# Minibinder variants against an actinomycete inosine-5'-monophosphate dehydrogenase

A phenylalanine sat at the centre of the site, on a helical face rich in leucine and valine and bordered by charged residues. The target was inosine-5'-monophosphate dehydrogenase from Actinomycetes, possibly a single domain of it.

Target sequence: MTHLPPAGPLPGAPSVAGQVSVGRLMTAPPVTVAPDVTLAEATRLMAETAVGSLLVVADGTLLGIVTDRDLALRGLGEGLPPASRIDAVMSPRVVTLDAGDEIHEAYRTFRRTGVRRLPVLDDGRPVGVLTLDDLLLDVFRRLADLLGPVAWSVLREPPGPQ

Starting minibinder, 78 residues: SVPRFVDIIVNALGDAMAPGESPETYAELEKEVRALVQESVDRWMKEMGGRPPSAEDVRKMLDKLRKRVHEENFGIPN

Predicted starting complex, target first:
Amino acid sequence: MTHLPPAGPLPGAPSVAGQVSVGRLMTAPPVTVAPDVTLAEATRLMAETAVGSLLVVADGTLLGIVTDRDLALRGLGEGLPPASRIDAVMSPRVVTLDAGDEIHEAYRTFRRTGVRRLPVLDDGRPVGVLTLDDLLLDVFRRLADLLGPVAWSVLREPPGPQ
Amino acid sequence: SVPRFVDIIVNALGDAMAPGESPETYAELEKEVRALVQESVDRWMKEMGGRPPSAEDVRKMLDKLRKRVHEENFGIPN
């Protein structure tokens, strides 16, 4: 019987740079609407579900994302009637993540795109939403776990000679 | 020491969020971490009479840092 050597730290060991996937951090299932849902209906759904964004989906395919900011600025701010379709204000052709992506890949995508929320796909289907806050919360929680037990020892250690 | 503690935080965040990127990418983060850590250490020394901070004290400090990182839009360039 032959075994490959371990490539890195033991599985399950805590690490800030650990092996956490987007699928583990995302909010799932996503709150979705059809493209012909009205602005009023979409707004009501956001309030009822306490979310700041909706995925616009038709036949299992992601068409876009709409945020409460989009409703305020592109809907109300441009004078659209509440009966207008949500696809009139959505952001189409959105950048997405895959549920199997690693956290640093997600962070790079947030930096590149400048958005605060990214739809997550699995096998081409929308399965969730990741926010920048979700990512940061996980990273800092893990850092706290790493540093909490050793913080005083590190702080007490004298600085090196200069 | 405070500089060592800051280095650990900055390096860990860089490794988690932006592995392989240059230290210049972290310059604003390092400034925020250093300021917050120094402020927290000063408060701990004043309020605790030299008692060590607990794991909970560290967790609270890092939560403040997380909120500052989020507010400063690190990772959301124009």

Nothing was measured at the bench; all structures and outcomes were computed predictions.

The binder's first and third helices covered the hydrophobic face, with its Leu13, Leu65, Arg66 and Val69 surrounding target Phe140. Each variant carried two substitutions in the template, meaning the best binder design up to that point.

## 1. Ala12Phe and Val41Ile

As I read it, Ala12Phe with Val41Ile was a predicted gain for binding. In the binder's first helix, Ala12 had touched only target Val16, whereas phenylalanine reached target Val139, Arg142, Leu143 and Leu146. In the second helix, position 41 gave up target Leu155, which binder Met45 picked up. Binder Ile8 lost target Leu147. Burial of the aromatic ring probably helped, although neither substitution was tested alone. Both were carried forward as the new template.

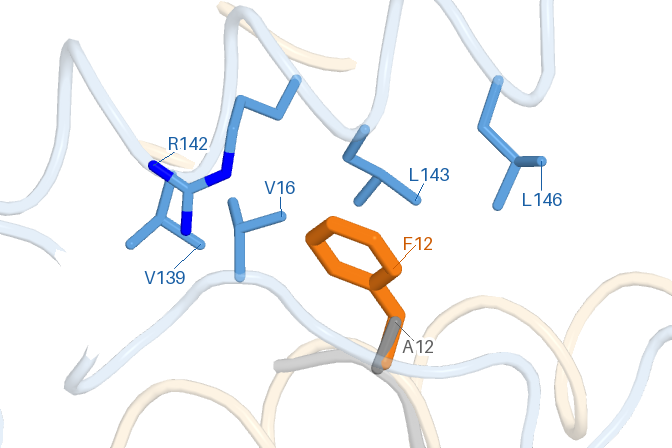
Ala12Phe, with the old side chain gray, the new one orange, and target Val16, Val139, Arg142, Leu143 and Leu146 blue. Throughout, dashed lines are the polar contacts of just the one model drawn; a bond that most other predictions lack is treated as absent in the text.

## 2. Asn11Glu and Ala16Val

For Asn11Glu with Ala16Val, predicted binding was far lower. In the binder's first helix, Asn11 had no steady partner, while Ala16 lay against target Val139. A branched valine may have crowded that spot, but the variant could not be placed reliably on the target. The template was kept.

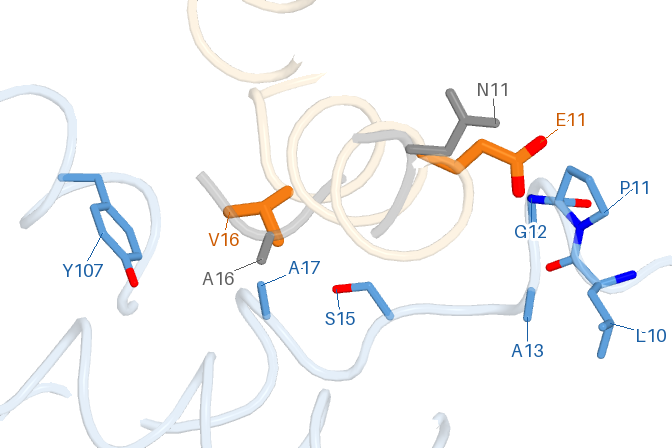
Ala16Val and Asn11Glu overlaid on the template's pose, with target Ala13, Ser15, Ala17 and Tyr107.

## 3. Met17Gly and Ala55Leu

The Met17Gly/Ala55Leu variant was predicted to engage the target far less strongly than the template did. Binder Met17 had rested on target Tyr107, with a backbone hydrogen bond to target Arg111, and third-helix Ala55 had faced target Gly148. No dependable pose emerged. Glycine may have removed packing and loosened the first helix, while leucine may have overfilled a close approach.

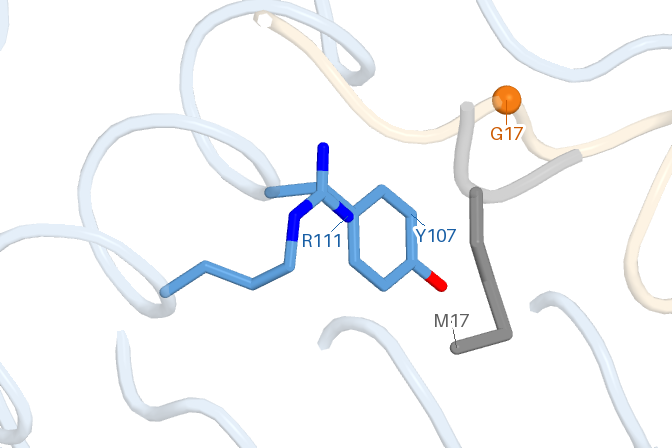
Met17Gly overlaid on the template's pose, with target Tyr107 and Arg111.

## 4. Arg4Leu and Arg66Tyr

Noted for Arg4Leu and Arg66Tyr: the pair greatly weakened modelled binding. In the binder's first helix, Leu4 still met target Val154, and in the third, Tyr66 still covered target Leu136, Leu137 and Phe140. However, the arginines' salt bridges to target Glu157 and Asp133, respectively, disappeared. Binder Trp44 and Met45 also left target Leu155, and binder Leu62 left target Phe140. A new hydrogen bond from binder His70 to target Asp133 apparently could not offset the lost charge pairing and packing.

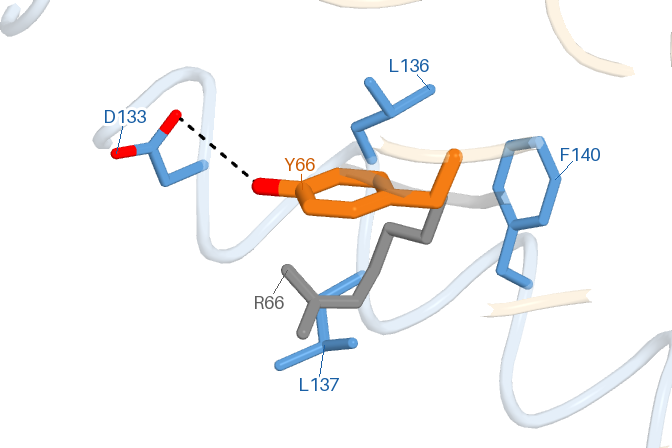
Arg66Tyr with target Asp133, Leu136, Leu137 and Phe140.

## 5. Ala18Ile and Arg66Gln

Flag on Ala18Ile with Arg66Gln: a large predicted affinity loss. Ala18, in a binder loop, had only grazed target Arg111. Glutamine at binder position 66 lacked the charge to pair with target Asp133 and offered a shorter chain for packing. That was a plausible cause, but the placement was too uncertain to confirm it.

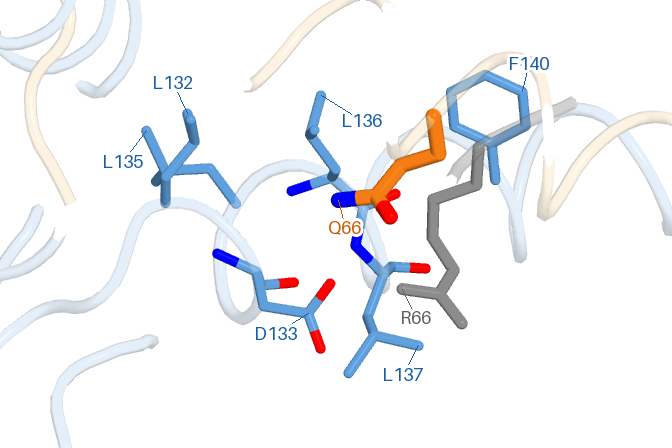
Arg66Gln overlaid on the template's pose, with target Asp133, Leu136, Leu137 and Phe140.

## 6. Ile8Tyr and Phe12Gln

With Ile8Tyr and Phe12Gln, the modelled complex seemed much more loosely bound. Along the binder's first helix, Ile8 had touched target Val154, and Phe12 had covered the patch around target Leu143. Polar glutamine probably suited that greasy patch poorly, and tyrosine may have been too bulky, though the new contacts could not be assigned.

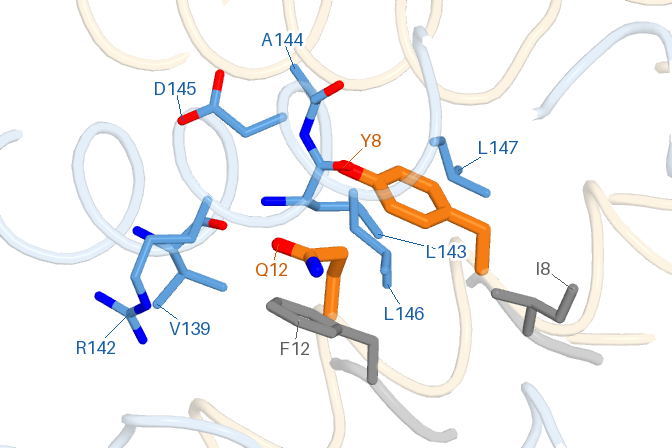
Phe12Gln and Ile8Tyr overlaid on the template's pose, with target Val139, Arg142, Leu143, Leu146 and Leu147.

## 7. Ala55Leu and Arg66Leu

To my eye, Ala55Leu with Arg66Leu was a large loss for predicted binding. No trustworthy arrangement was found. Both third-helix changes raised earlier concerns: extra bulk against target Gly148, and removal of the charge facing target Asp133. Either could have been responsible.

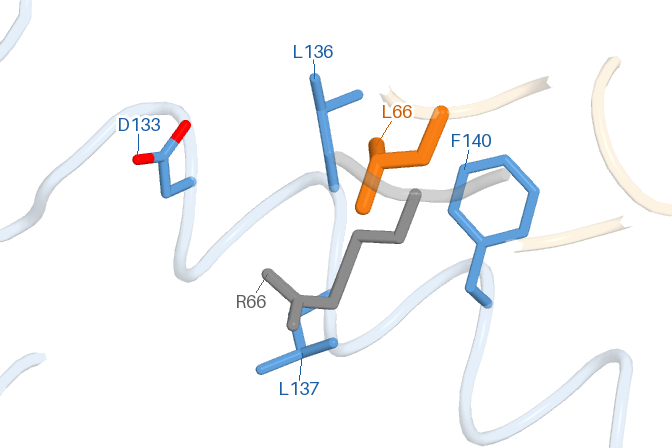
Arg66Leu with target Asp133, Leu136, Leu137 and Phe140.

## 8. Asp15Ala and His70Lys

For Asp15Ala with His70Lys, computed binding was much lower. The binder's first-helix Asp15 had merely brushed target Ala17, while its third-helix His70 had leaned on target Arg116, Leu132 and Leu136. The variant's position was unresolved, and the old contacts did not explain the drop.

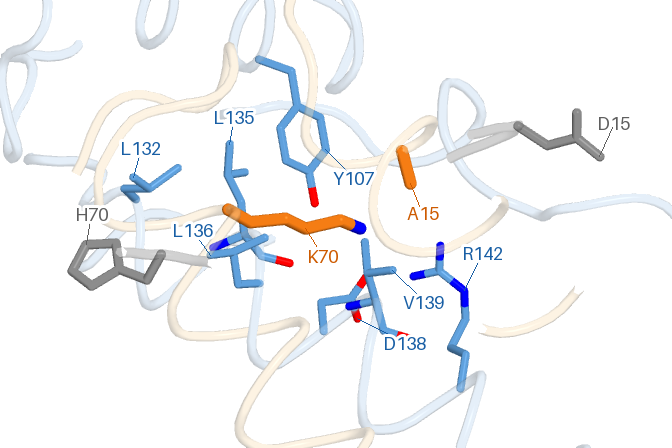
His70Lys and Asp15Ala overlaid on the template's pose, with target Tyr107, Leu132, Leu136 and Val139.

## 9. Arg4Ala and Ile76Ala

The Arg4Ala/Ile76Ala variant was expected to hold the target far more weakly than the template did. Binder Arg4 had contacted target Val154 and Glu157, and Ile76, in the binder's closing loop, had lain over target Gly114. Shortening both probably stripped contacts from opposite ends of the site, though no credible pose was available to check.

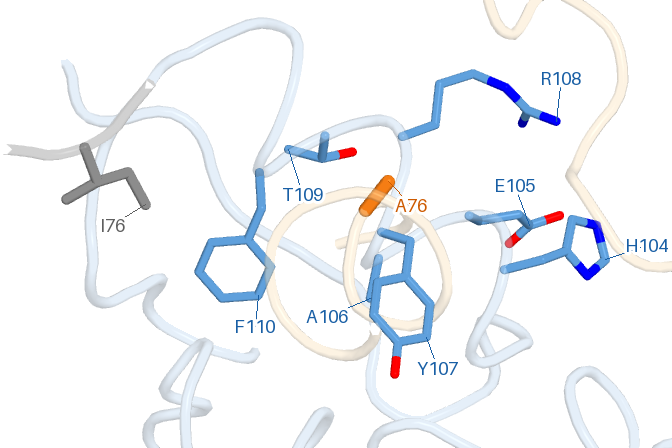
Ile76Ala overlaid on the template's pose, with target His104, Tyr107 and Phe110.

## 10. Arg4His and Arg66Trp

Noted for Arg4His and Arg66Trp: together they sharply weakened predicted binding. The docking geometry was uncertain. Neither a mostly neutral histidine nor a bulky tryptophan was likely to reproduce the salt bridges to target Glu157 and Asp133, consistent with variant 4.

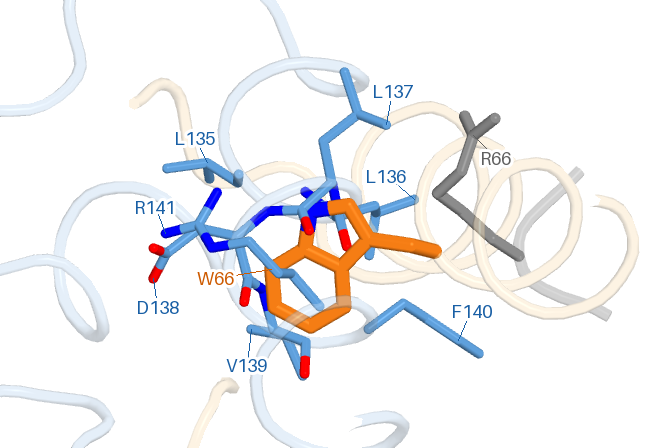
Arg66Trp overlaid on the template's pose, with target Leu136, Leu137 and Phe140.

## 11. Ser1Gly and His70Lys

Flag on Ser1Gly with His70Lys: a steep fall in predicted affinity. At the binder's tip, Ser1 had touched target Pro159 and formed backbone-to-backbone hydrogen bonds with target Val154, Leu155 and Glu157. Glycine could make such bonds too, but its flexibility may have disfavored them. With no reliable pose, the lysine's share remained unclear.

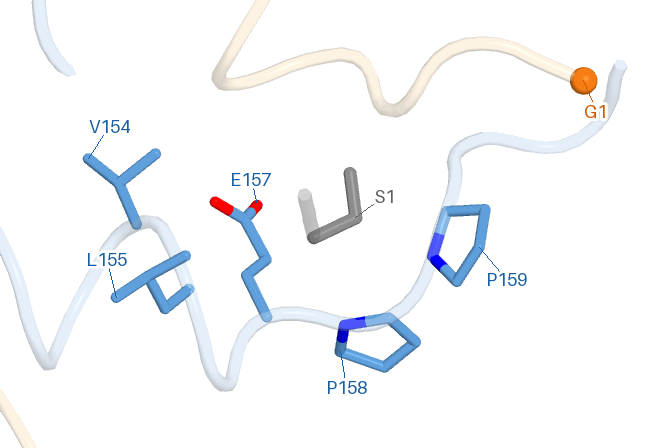
Ser1Gly overlaid on the template's pose, with target Val154, Leu155, Glu157 and Pro159.

## 12. Val58Gln and Ile76Tyr

With Val58Gln and Ile76Tyr, the computed complex seemed far looser. The binder's third-helix Val58 had nestled against target Leu147 and Gly148, where glutamine risked burying a polar amide. Tyrosine may also have fitted poorly beside target Gly114. Both ideas stayed tentative because the variant's placement was doubtful.

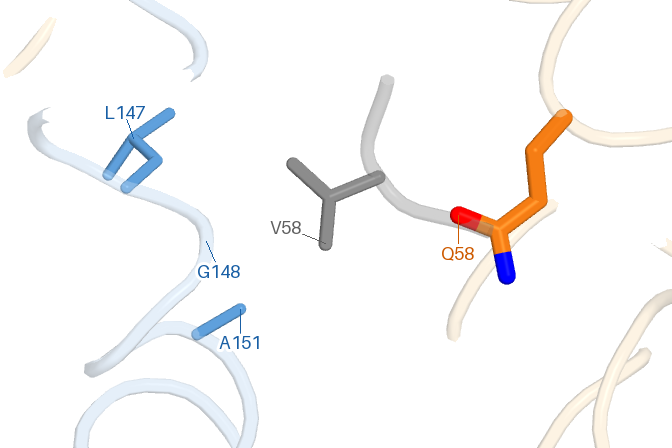
Val58Gln overlaid on the template's pose, with target Leu147, Gly148 and Ala151.

## 13. His70Lys and Asn73Ile

The way I saw it, His70Lys with Asn73Ile was a large predicted gain for binding. In the binder's third helix, Lys70 kept target Leu136, left target Leu132 and took over the salt bridge to target Asp133 from binder Arg66, despite lying near the positive target Arg116. Binder Asn73 had lacked a steady contact, whereas Ile73 lay against target Arg111 and made a backbone hydrogen bond to it.

His70Lys had also appeared in variants 8 and 11, so its companion evidently mattered, although Asn73Ile was never tested alone. Both substitutions joined the template.

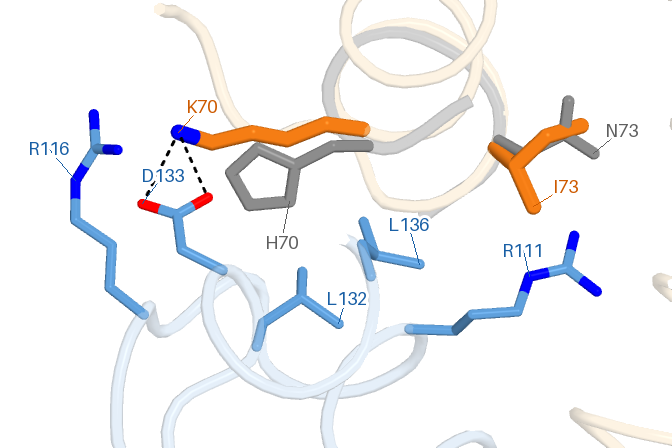
His70Lys and Asn73Ile with target Arg111, Arg116, Leu132, Asp133 and Leu136.

## 14. Ser1Phe and Met17Val

For Ser1Phe with Met17Val, predicted binding was lower than the new template's. Binder Phe1 kept most of serine's contacts but lost the backbone bond to target Glu157, and binder Arg4 and Ile8 came off target Val154. Binder Val17 retained target Tyr107 and added a backbone bond to target Arg111. The contacts therefore suggested a disturbed amino terminus as the likelier cause.

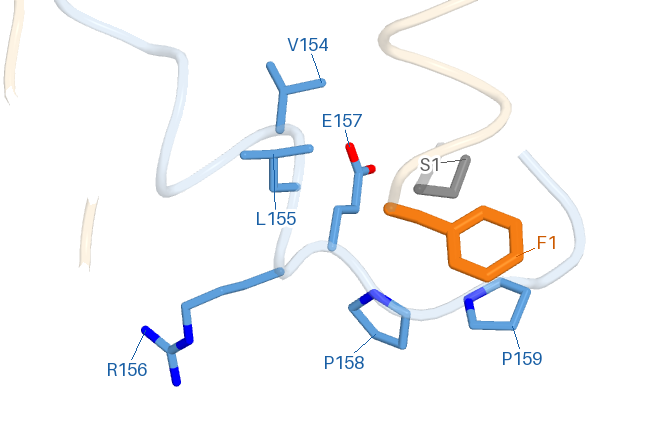
Ser1Phe with target Val154, Leu155, Glu157 and Pro159.

## 15. Glu32Asn and Pro53Ser

The Glu32Asn/Pro53Ser variant was predicted to engage the target about as strongly as the template did. The binder's second helix lost its salt bridge from Glu32 to target Arg111. In the following loop, Pro53 had rested on target Trp152, whereas serine only skimmed target Leu155.

Binder Leu13 replaced Ala16 against target Val139, binder Ile76 gained target Val115, and binder Lys70 lost its packing against target Asp133. These shifts may have balanced out, or the lost contacts mattered little. Neither substitution was adopted.

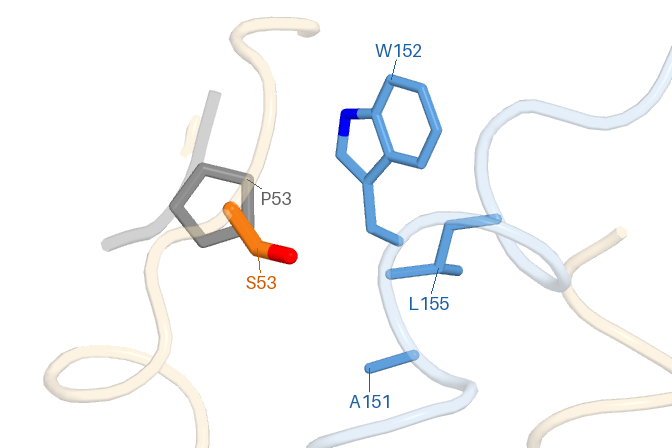
Pro53Ser with target Ala151, Trp152 and Leu155.

## 16. Leu13Val and Pro77Leu

Noted for Leu13Val and Pro77Leu: the pair greatly weakened computed binding. The binder's first-helix Leu13 had reached target Phe140, but the shorter valine only grazed target Leu136. In the closing loop, position 77 exchanged a backbone hydrogen bond to target Arg116 for a faint touch on target Arg111.

The binder shifted, bringing its Met17 onto target Leu136 and costing its Ser1 the links to target Leu155, Glu157 and Pro159. Reduced central packing, a more flexible tail, or both could have let it slide.

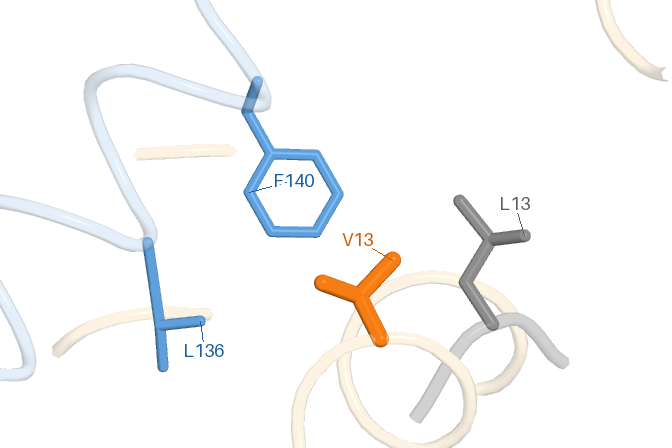
Leu13Val, with the old binder overlaid on the new pose, beside target Leu136 and Phe140.

## 17. Arg4Lys and Phe74Arg

Flag on Arg4Lys with Phe74Arg: a large loss of expected affinity. Binder Arg4 had touched target Val154, and lysine preserved its charge. Phe74, in the binder's third helix, had sat among target Tyr107, Phe110, Arg111, Leu132 and Leu136. Putting a cation into that largely hydrophobic pocket, beside another arginine, seemed the more damaging change, although no firm pose supported the inference.

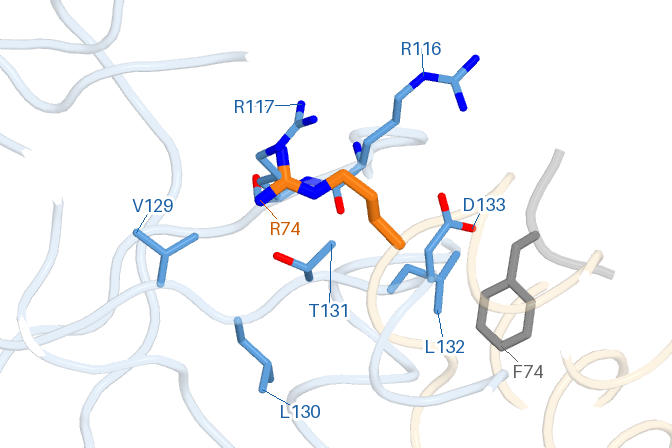
Phe74Arg overlaid on the template's pose, with target Arg116, Leu132 and Asp133.

## The best design and the target's preferences

Variant 13 ranked best, with predicted binding far better than the starting design's. It carried Ala12Phe, Val41Ile, His70Lys and Asn73Ile.

Final sequence: SVPRFVDIIVNFLGDAMAPGESPETYAELEKEVRALVQESIDRWMKEMGGRPPSAEDVRKMLDKLRKRVKEEIFGIPN

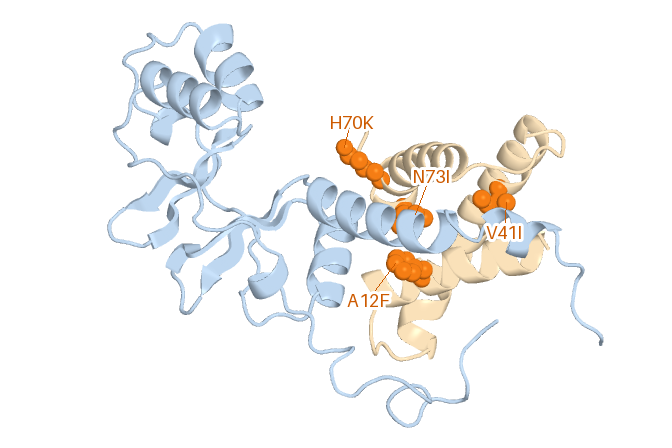
The final complex, with the target pale blue, the binder pale orange, and the side chains from Ala12Phe, Val41Ile, His70Lys and Asn73Ile as orange spheres.

Because substitutions came in pairs, preferences at single positions remained inferences. The predictions favored broad hydrophobic coverage by the binder: phenylalanines at 12 and 74, a leucine at 13 reaching target Phe140, and aliphatic residues at 8, 58, 73 and 76. Binder Phe5, Leu62, Leu65 and Val69 added to this surface but were never varied.

At the edges, the predictions favored a cation facing target Asp133, best supplied by binder Lys70 alongside Ile73, with Arg66 retained. They also favored keeping the binder's Ser1, Arg4, Met17 and Pro77, while its Glu32 and Pro53 appeared replaceable. They disfavored enlarging the binder's close-fitting alanines at 16 and 55, shortening its side chains at 13 and 76, and placing polar or charged groups at 12, 58 or 74.